The target was a TfoX N-terminal domain-containing protein from Hyphomicrobiales. Its site spread across several strands and their adjoining loops, where aromatic and aliphatic side chains formed a patch bordered by arginines and lysines.

Target sequence: MDAEGIRELFADILPVRVRRLFGGLGVYDGEMIFALVFKGDIYLKTSPATLEHFVAAGCRPFTYEARSRERALGYWSLPDAALDDTDTLRIWTNLAREAARQKASRLKPRGSRLRPPLP

Starting minibinder, 91 residues: MSQEEVFKVFMDTVEKVVEEEMSSEKEQSQAYAFFFDFGIAASHKHGGDLKLSQLTEEAFLEFYEKNKDNYSPKMQELLEKAGKRITASLQ

Predicted structure:
């Protein structure tokens, strides 16, 4: 998915900024990156507090294969269901934006502000 | 070098240093995410391209100072030491 497609995908959620990044795209809320696009797949920023939702939904980590081991880099795939449903996309997008804010503040999760996403 | 090759050189260096400096899986996981985000931040200054020559100690310390408070004092020390080693290795 190209930059225009990404802006259109998120248009009903927020006006994202899309910038080239390491041969892929970065997706930003203002200056705050919350997603990556590599090889046509969208990966959302995660934190320790949000990660369990991605695991439960069967998402896959964006990884680096280092010396025959894969290392997760803090971004996990967007569930396919979100591509077809704006309400689902909003939930996952807001999880990513909260994770990006938590990365900028503290390691501890922000209390109960985040709720488990809908399936 | 292609962006894939530059990224590989950078992240291979991160792995080597992180595995030498940090023993716990939690520490290593935090470090991988931290240094990947450092690469992202560094690339912003150059149109989204990662350039090894731009991954300097000065660039790292600027990123580290803005982000260190998200980590425990012990983790701050580990990230600072690892980042200095990583950037020195990349020259």
């Amino acid at each position: 998915m190209d930059a225009e497609g990404i802006r259109e995908l998120f248009a009903d959620i927020l006006p994202v900024r899309v910038r080239r990044l390491f041969g892929g795209l970065g997706v930003y809320d203002g200056e705050m990156i919350f997603a990556l696009v590599f090889k046509g797949d969208i990966y959302l920023k995660t934190s320790p507090a949000t990660l369990e939702h991605f695991v439960a939904a069967g998402c896959r980590p964006f990884t680096y294969e280092a010396r025959s081991r894969e290392r997760a880099l803090g971004y996990w795939s967007l569930p396919d269901a979100a591509l077809d449903d704006t309400d689902t996309l909003r939930i996952w997008t807001n999880l990513a934006r909260e994770a990006a804010r938590q990365k900028a503040s503290r390691l501890k999760p922000r209390g109960s502000r985040l709720r488990p996403p809908l399936p | 070098m292609s962006q894939e090759e530059v990224f590989k050189v950078f992240m291979d260096t991160v792995e080597k240093v992180v595995e030498e400096e940090m023993s716990s899986e939690k520490e290593q996981s935090q470090a991988y995410a931290f240094f990947f985000d450092f690469g992202i931040a560094a690339s912003h200054k150059h149109g989204g391209d990662l350039k090894l020559s731009q991954l300097t100690e000065e660039a790292f310390l600027e990123f580290y100072e803005k982000n260190k408070d998200n980590y425990s004092p012990k983790m701050q020390e580990l990230l600072e030491k690892a980042g200095k080693r990583i950037t020195a290795s990349l020259q």

All structures and effects on binding were predicted by computation, and none was measured in an experiment. The binder's first helix lay against target F22 and Y64, and its second ran from target R71 across L73 to Y28. Each mutant was made from, and compared with, the best design up to that point, called the reference. Edits always refer to binder residues.

The first mutant combined M11→S + S43→V. In the starting binder, M11 on helix 1 rested against target Y64, and S43 on helix 2 against target F22. The pair was predicted to diminish binding greatly. The serine still reached target Y64 and the valine added target L21, but binder D12 and D37 lost their hydrogen bonds to target Y64 and Y75. Shortening the methionine may have left the Y64 ring poorly covered, although neither edit was tested alone.

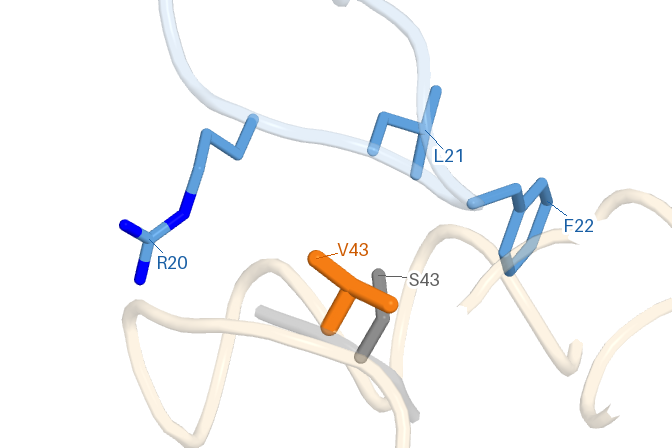
S43→V is shown beside target R20, L21 and F22, with the old side chain gray, the new one orange and target residues blue. Here and below, any dashes link polar atoms that lie close in one sampled model; the text follows the consensus of the predictions, so the two can differ.

Y32→E + S43→M replaced a helix 2 tyrosine that lay across target R71 and L73, along with the serine beside target F22. Predicted binding diminished, and the starting design remained the reference. The glutamate formed a salt bridge with target R71 but gave up L73, while the methionine touched target L21 and F22. A charge pair may have been a poor exchange for an aromatic surface, though the bulkier residue at position 43 could also have been responsible.

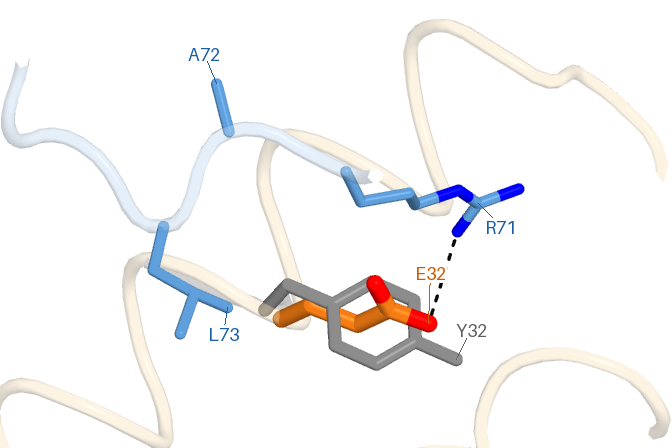
Y32→E is shown with target R71, A72 and L73.

In A33→I + D69→E, the original alanine on helix 2 only grazed target L73 and G74, and the aspartate on helix 3 had no lasting partner. This mutant was predicted to boost binding greatly, and both edits entered the reference. The isoleucine settled against target L73 and G74, whereas the glutamate found no consistent contact in this model. Glycine leaves room for a neighbor's side chain, so filling that space with a branched hydrocarbon was the likelier source of the gain, though the isoleucine was never tested separately.

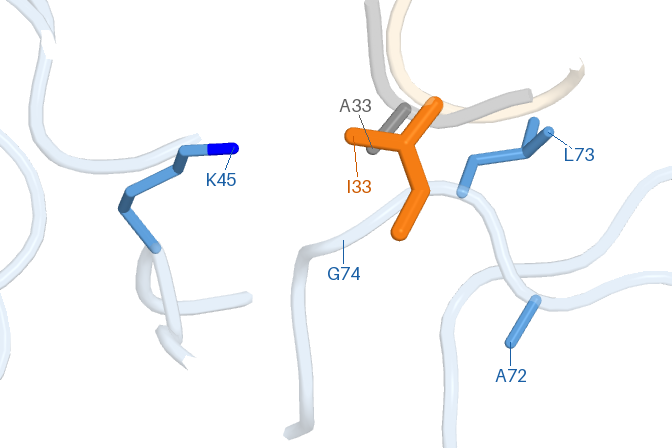
A33→I is shown among target K45, A72, L73 and G74.

S43→N changed only the serine that sat against target F22. It was predicted to boost binding and was carried forward. The asparagine reached both target L21 and F22; nearby, binder I40 regained contact with target I33 and binder H44 formed a hydrogen bond to target E31. A modestly larger polar residue may have fitted this edge of the hydrophobic patch well. Valine and methionine had reached the same two residues in the earlier double mutants, so touching L21 did not guarantee a gain.

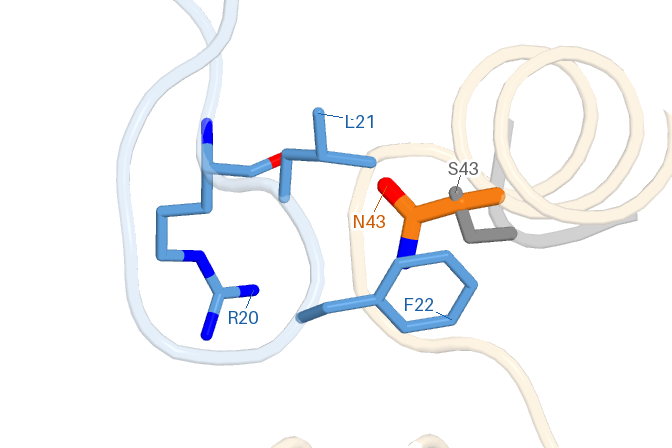
S43→N appears next to target R20, L21 and F22.

V6→L + D37→L altered a helix 1 valine that brushed target F22 and a helix 2 aspartate that formed a salt bridge with target K45 and touched K103. Together they were predicted to diminish binding and were dropped. Binder L6 made fuller contact with target F22, but L37 only skimmed target K45 and Y75. Placing a nonpolar side chain beside the lysines was a plausible cost.

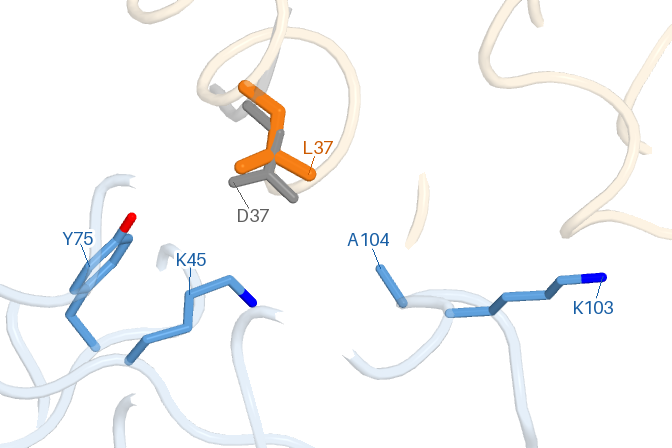
D37→L is drawn with target K45, Y75, K103 and A104.

Next came D12→I + E69→Q. Binder D12 on helix 1 hydrogen-bonded to target Y64, and in the current reference binder E69 leaned on target R106. Predicted binding was essentially unchanged, so the reference stood. The isoleucine lost the hydrogen bonds, and the glutamine kept the arginine contact. Binder E15 picked up a hydrogen bond to target Y64, which may have compensated.

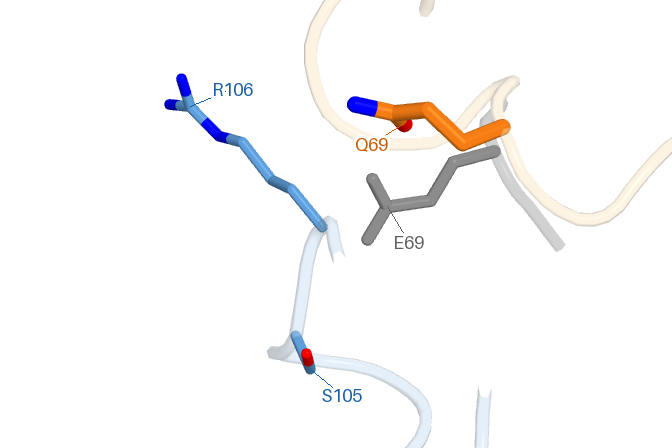
E69→Q is shown near target S105 and R106.

N67→R exchanged a helix 3 asparagine that had only glancing contact with target K103. The models indicated no real change in binding. The arginine held no regular contact with the target, suggesting that this position lay outside the working interface.

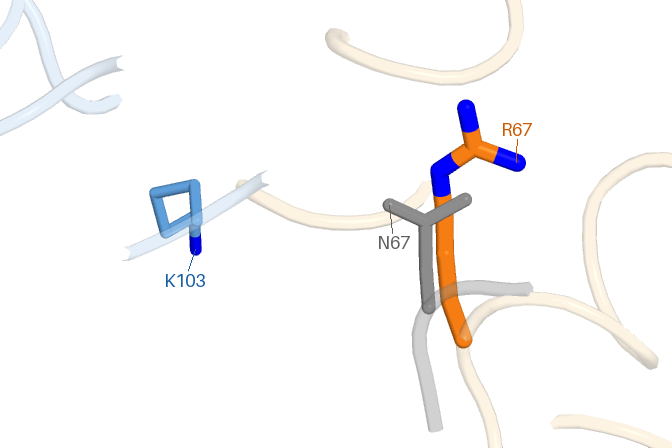
N67→R is shown with target K103.

G39→A + E69→D involved a helix 2 glycine at the fringe of target F22 and the glutamate beside target R106. Binding was predicted to stay about level. The added methyl group met target F22, but binder F36 lost its contact with that ring, and the shorter aspartate fell away from target R106. One contact with the phenylalanine may simply have replaced another.

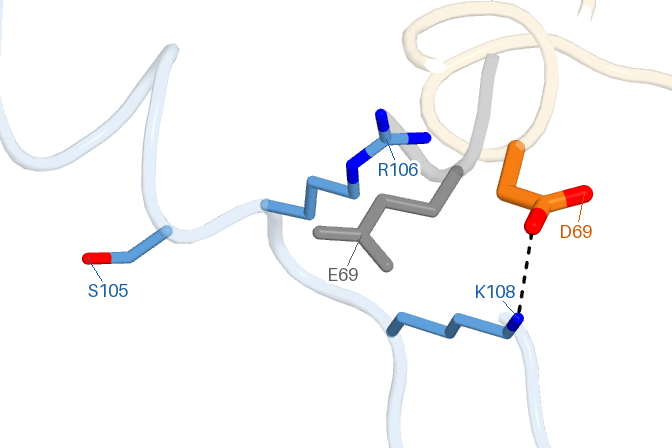
E69→D appears with target S105, R106 and K108.

G48→W + E69→D paired the same shortening beside target R106 with an edit to a loop glycine that lightly touched target R20. This was predicted neither to boost nor to diminish binding appreciably. The tryptophan lay against target R19 and Y28, while the aspartate again had no stable partner and binder N43 lost target F22. The contacts did not make clear why so much added surface brought no benefit.

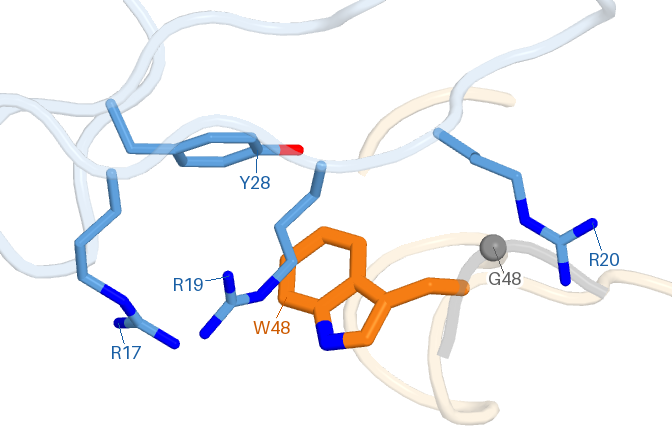
G48→W is drawn beside target R17, R19, R20 and Y28.

N67→R + E69→D combined two helix 3 edits, at the asparagine that grazed target K103 and the glutamate that met target R106. Computed binding remained close to that of the reference. The arginine did not engage the target, and the aspartate only brushed target R106, L107 and K108, consistent with a small role for this stretch of the binder.

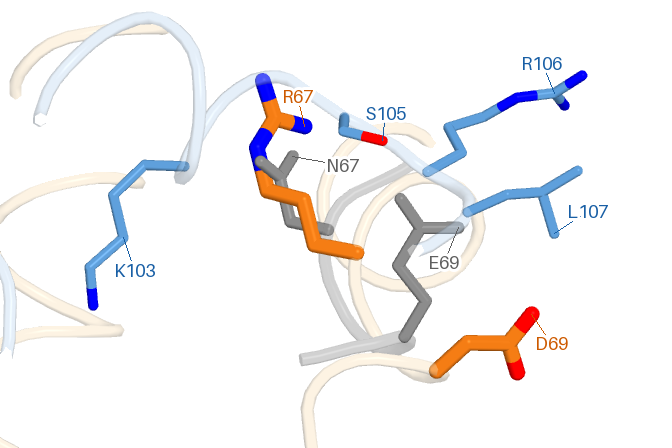
N67→R + E69→D is shown with target K103, S105, R106 and L107.

N70→T replaced another helix 3 asparagine, this one just within reach of target Q102. It left predicted binding much as it was. The threonine made no persistent contact, so the original light touch had probably contributed little.

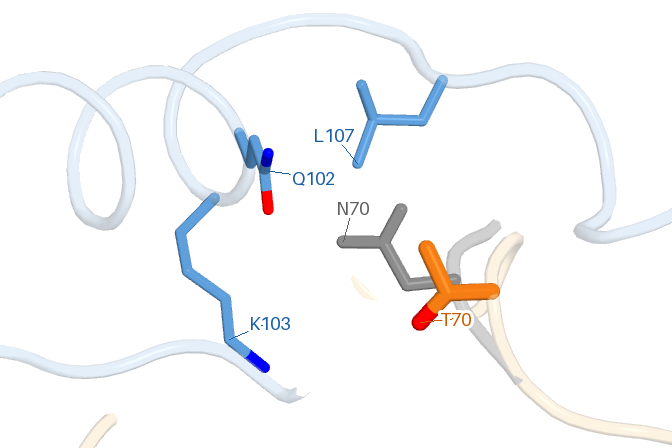
N70→T appears near target Q102, K103 and L107.

E65→H removed a negative charge from a helix 3 position with no regular target partner. No appreciable effect on binding was predicted. The histidine also stayed clear of the target, which probably explained the tolerance.

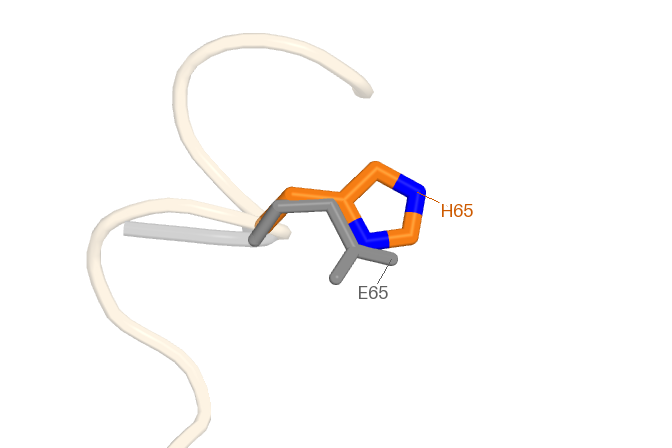
E65→H is shown with no target residue close enough to be drawn.

V6→M + D37→Q returned to the valine at the edge of target F22 and the aspartate paired with target K45. Predicted binding held about steady, and neither edit was kept. The methionine rested on target F22, while the glutamine lost the salt bridge and only grazed target K45 and K103. Set beside V6→L + D37→L, this suggested that polarity at position 37 mattered more than the charge itself. The differing residues at position 6 left that inference uncertain.

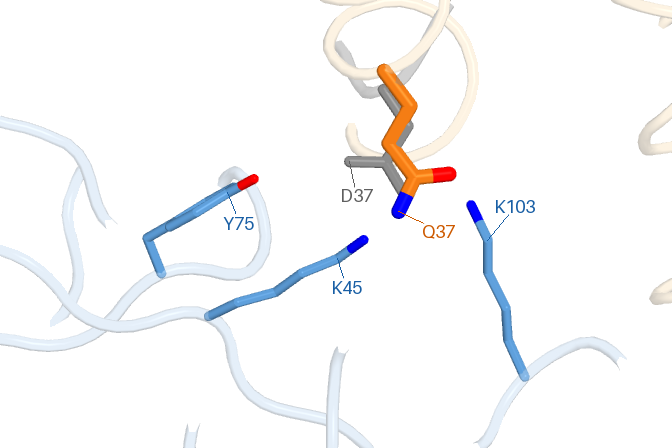
D37→Q is drawn with target K45, Y75 and K103.

F7→W enlarged a helix 1 phenylalanine that spanned target F22 and Y64. The edit was predicted to diminish binding. The tryptophan contacted target L21 and F22 but no longer Y64, and binder N43 and L50 both lost touch with target F22. The larger ring probably could not occupy the same space without disturbing its neighbors.

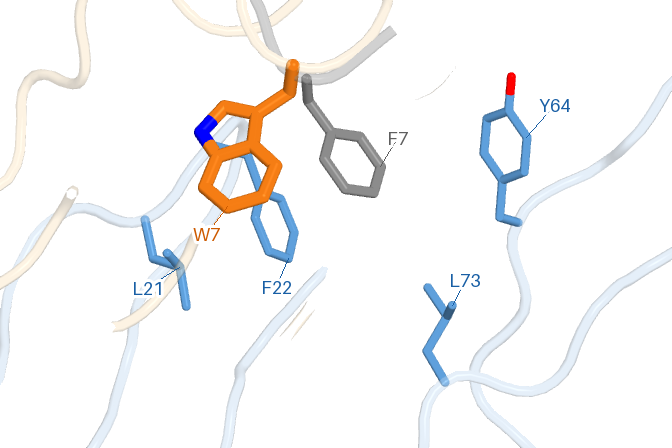
F7→W is shown among target L21, F22, Y64 and L73.

E65→D shortened the helix 3 glutamate that lacked a consistent target contact. Modelled binding scarcely moved. The aspartate likewise had no partner, and together with the histidine mutant it suggested that neither length nor charge mattered much here.

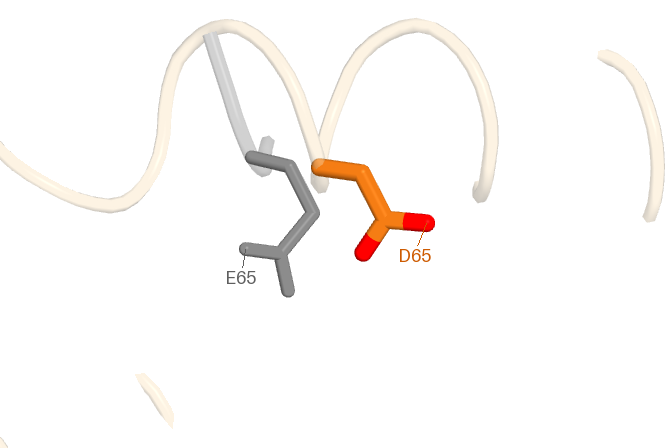
E65→D is shown without target residues, as none lay close enough.

E69→D on its own trimmed the side chain that rested against target R106. The prediction was for about the same binding. The aspartate let go of the arginine, so that contact appeared dispensable, in agreement with the double mutants that had contained this edit.

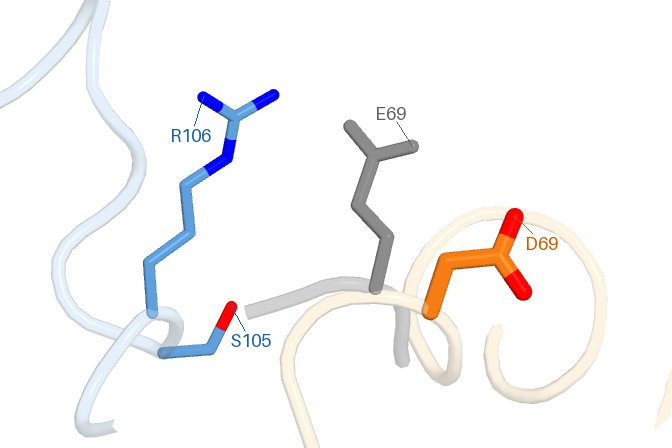
E69→D appears alongside target S105 and R106.

F7→I put a branched aliphatic residue in place of the ring between target F22 and Y64. Binding was predicted to diminish, and the phenylalanine stayed. The isoleucine still touched both target rings, but binder D12 lost a hydrogen bond to target Y64 and binder Y32 lost contact with target L73. Since tryptophan had also fared worse, the position seemed to need both the flat shape and the particular size of phenylalanine.

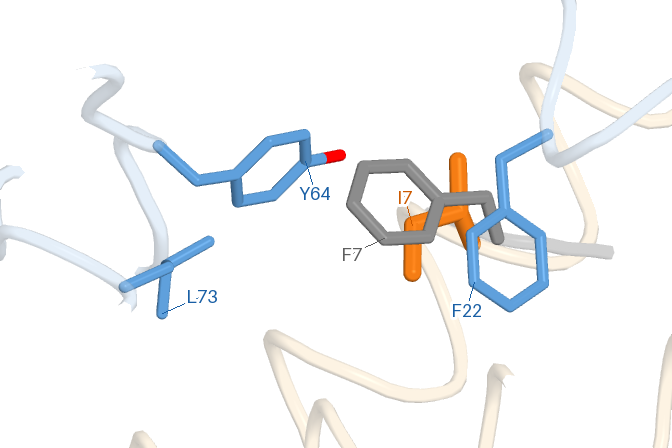
F7→I is drawn with target F22, Y64 and L73.

D12→E + E15→D swapped the lengths of two acids on helix 1. Binder D12 had hydrogen-bonded to target Y64, while E15 had lain against target A66 and held R67 through a salt bridge and a hydrogen bond to its backbone. The swap was predicted to leave binding roughly unchanged. The new glutamate only skimmed target Y64, but the new aspartate kept target A66 and formed salt bridges with both R67 and R71. Binder E25 and Q28 lost their links to target R71, so the polar contacts seemed to have been redistributed with little net effect.

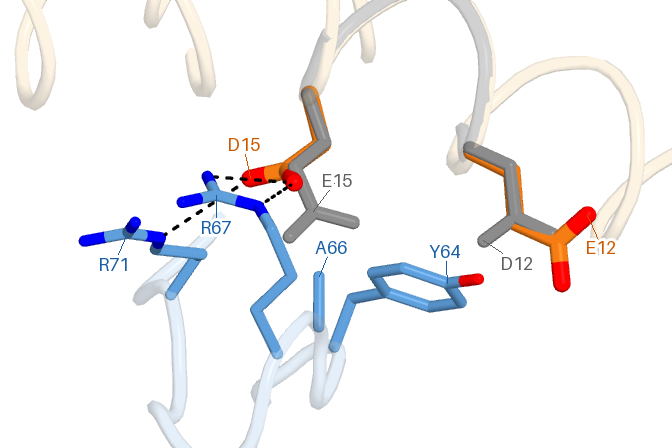
D12→E + E15→D is shown with target Y64, A66, R67 and R71.

The best design overall was the reference carrying A33→I + S43→N + D69→E, a combination predicted to boost binding greatly over the start. Its interface was modelled with confidence.

Final sequence: MSQEEVFKVFMDTVEKVVEEEMSSEKEQSQAYIFFFDFGIAANHKHGGDLKLSQLTEEAFLEFYEKNKENYSPKMQELLEKAGKRITASLQ

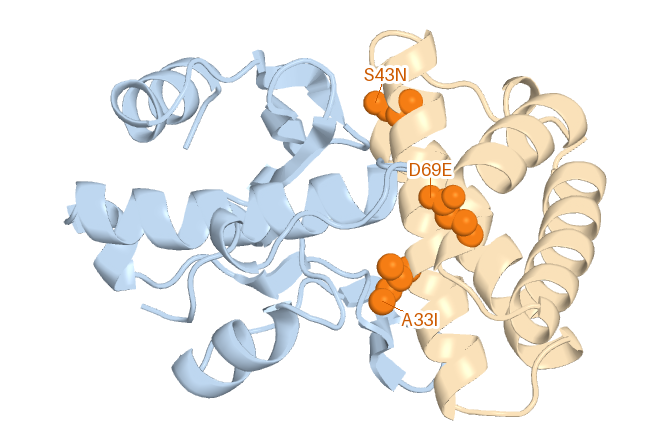
The whole final complex is shown with the target pale blue, the binder pale orange and the side chains that differ from the start as orange spheres.

The predictions favored a binder that covered the target's hydrophobic patch with two helices. On helix 2, binder F36 sat among target F22, L36, F62, L73 and Y75, and binder I40 met target L21, I33 and Y75, although neither position was varied. The favored design added a branched hydrophobic residue at position 33, against target L73 and G74, and asparagine at 43, beside target L21 and F22. On helix 1, phenylalanine at position 7 was preferred to both tryptophan and isoleucine for spanning target F22 and Y64. Methionine at 11 and tyrosine at 32 looked worth keeping, on the weaker evidence of paired edits.

Around that core, acidic binder residues at 15, 19 and 25 faced target R67, R69 and R71, and position 37 appeared to suit an acidic or neutral polar side chain near target K45. The predictions argued against resizing binder F7 and, less directly, against shrinking M11, trading Y32 for an acid or putting leucine at 37. Extra bulk at binder positions 6, 39 and 48 added contacts without a predicted gain in the pairs tested, and edits confined to helix 3 made little difference to predicted binding.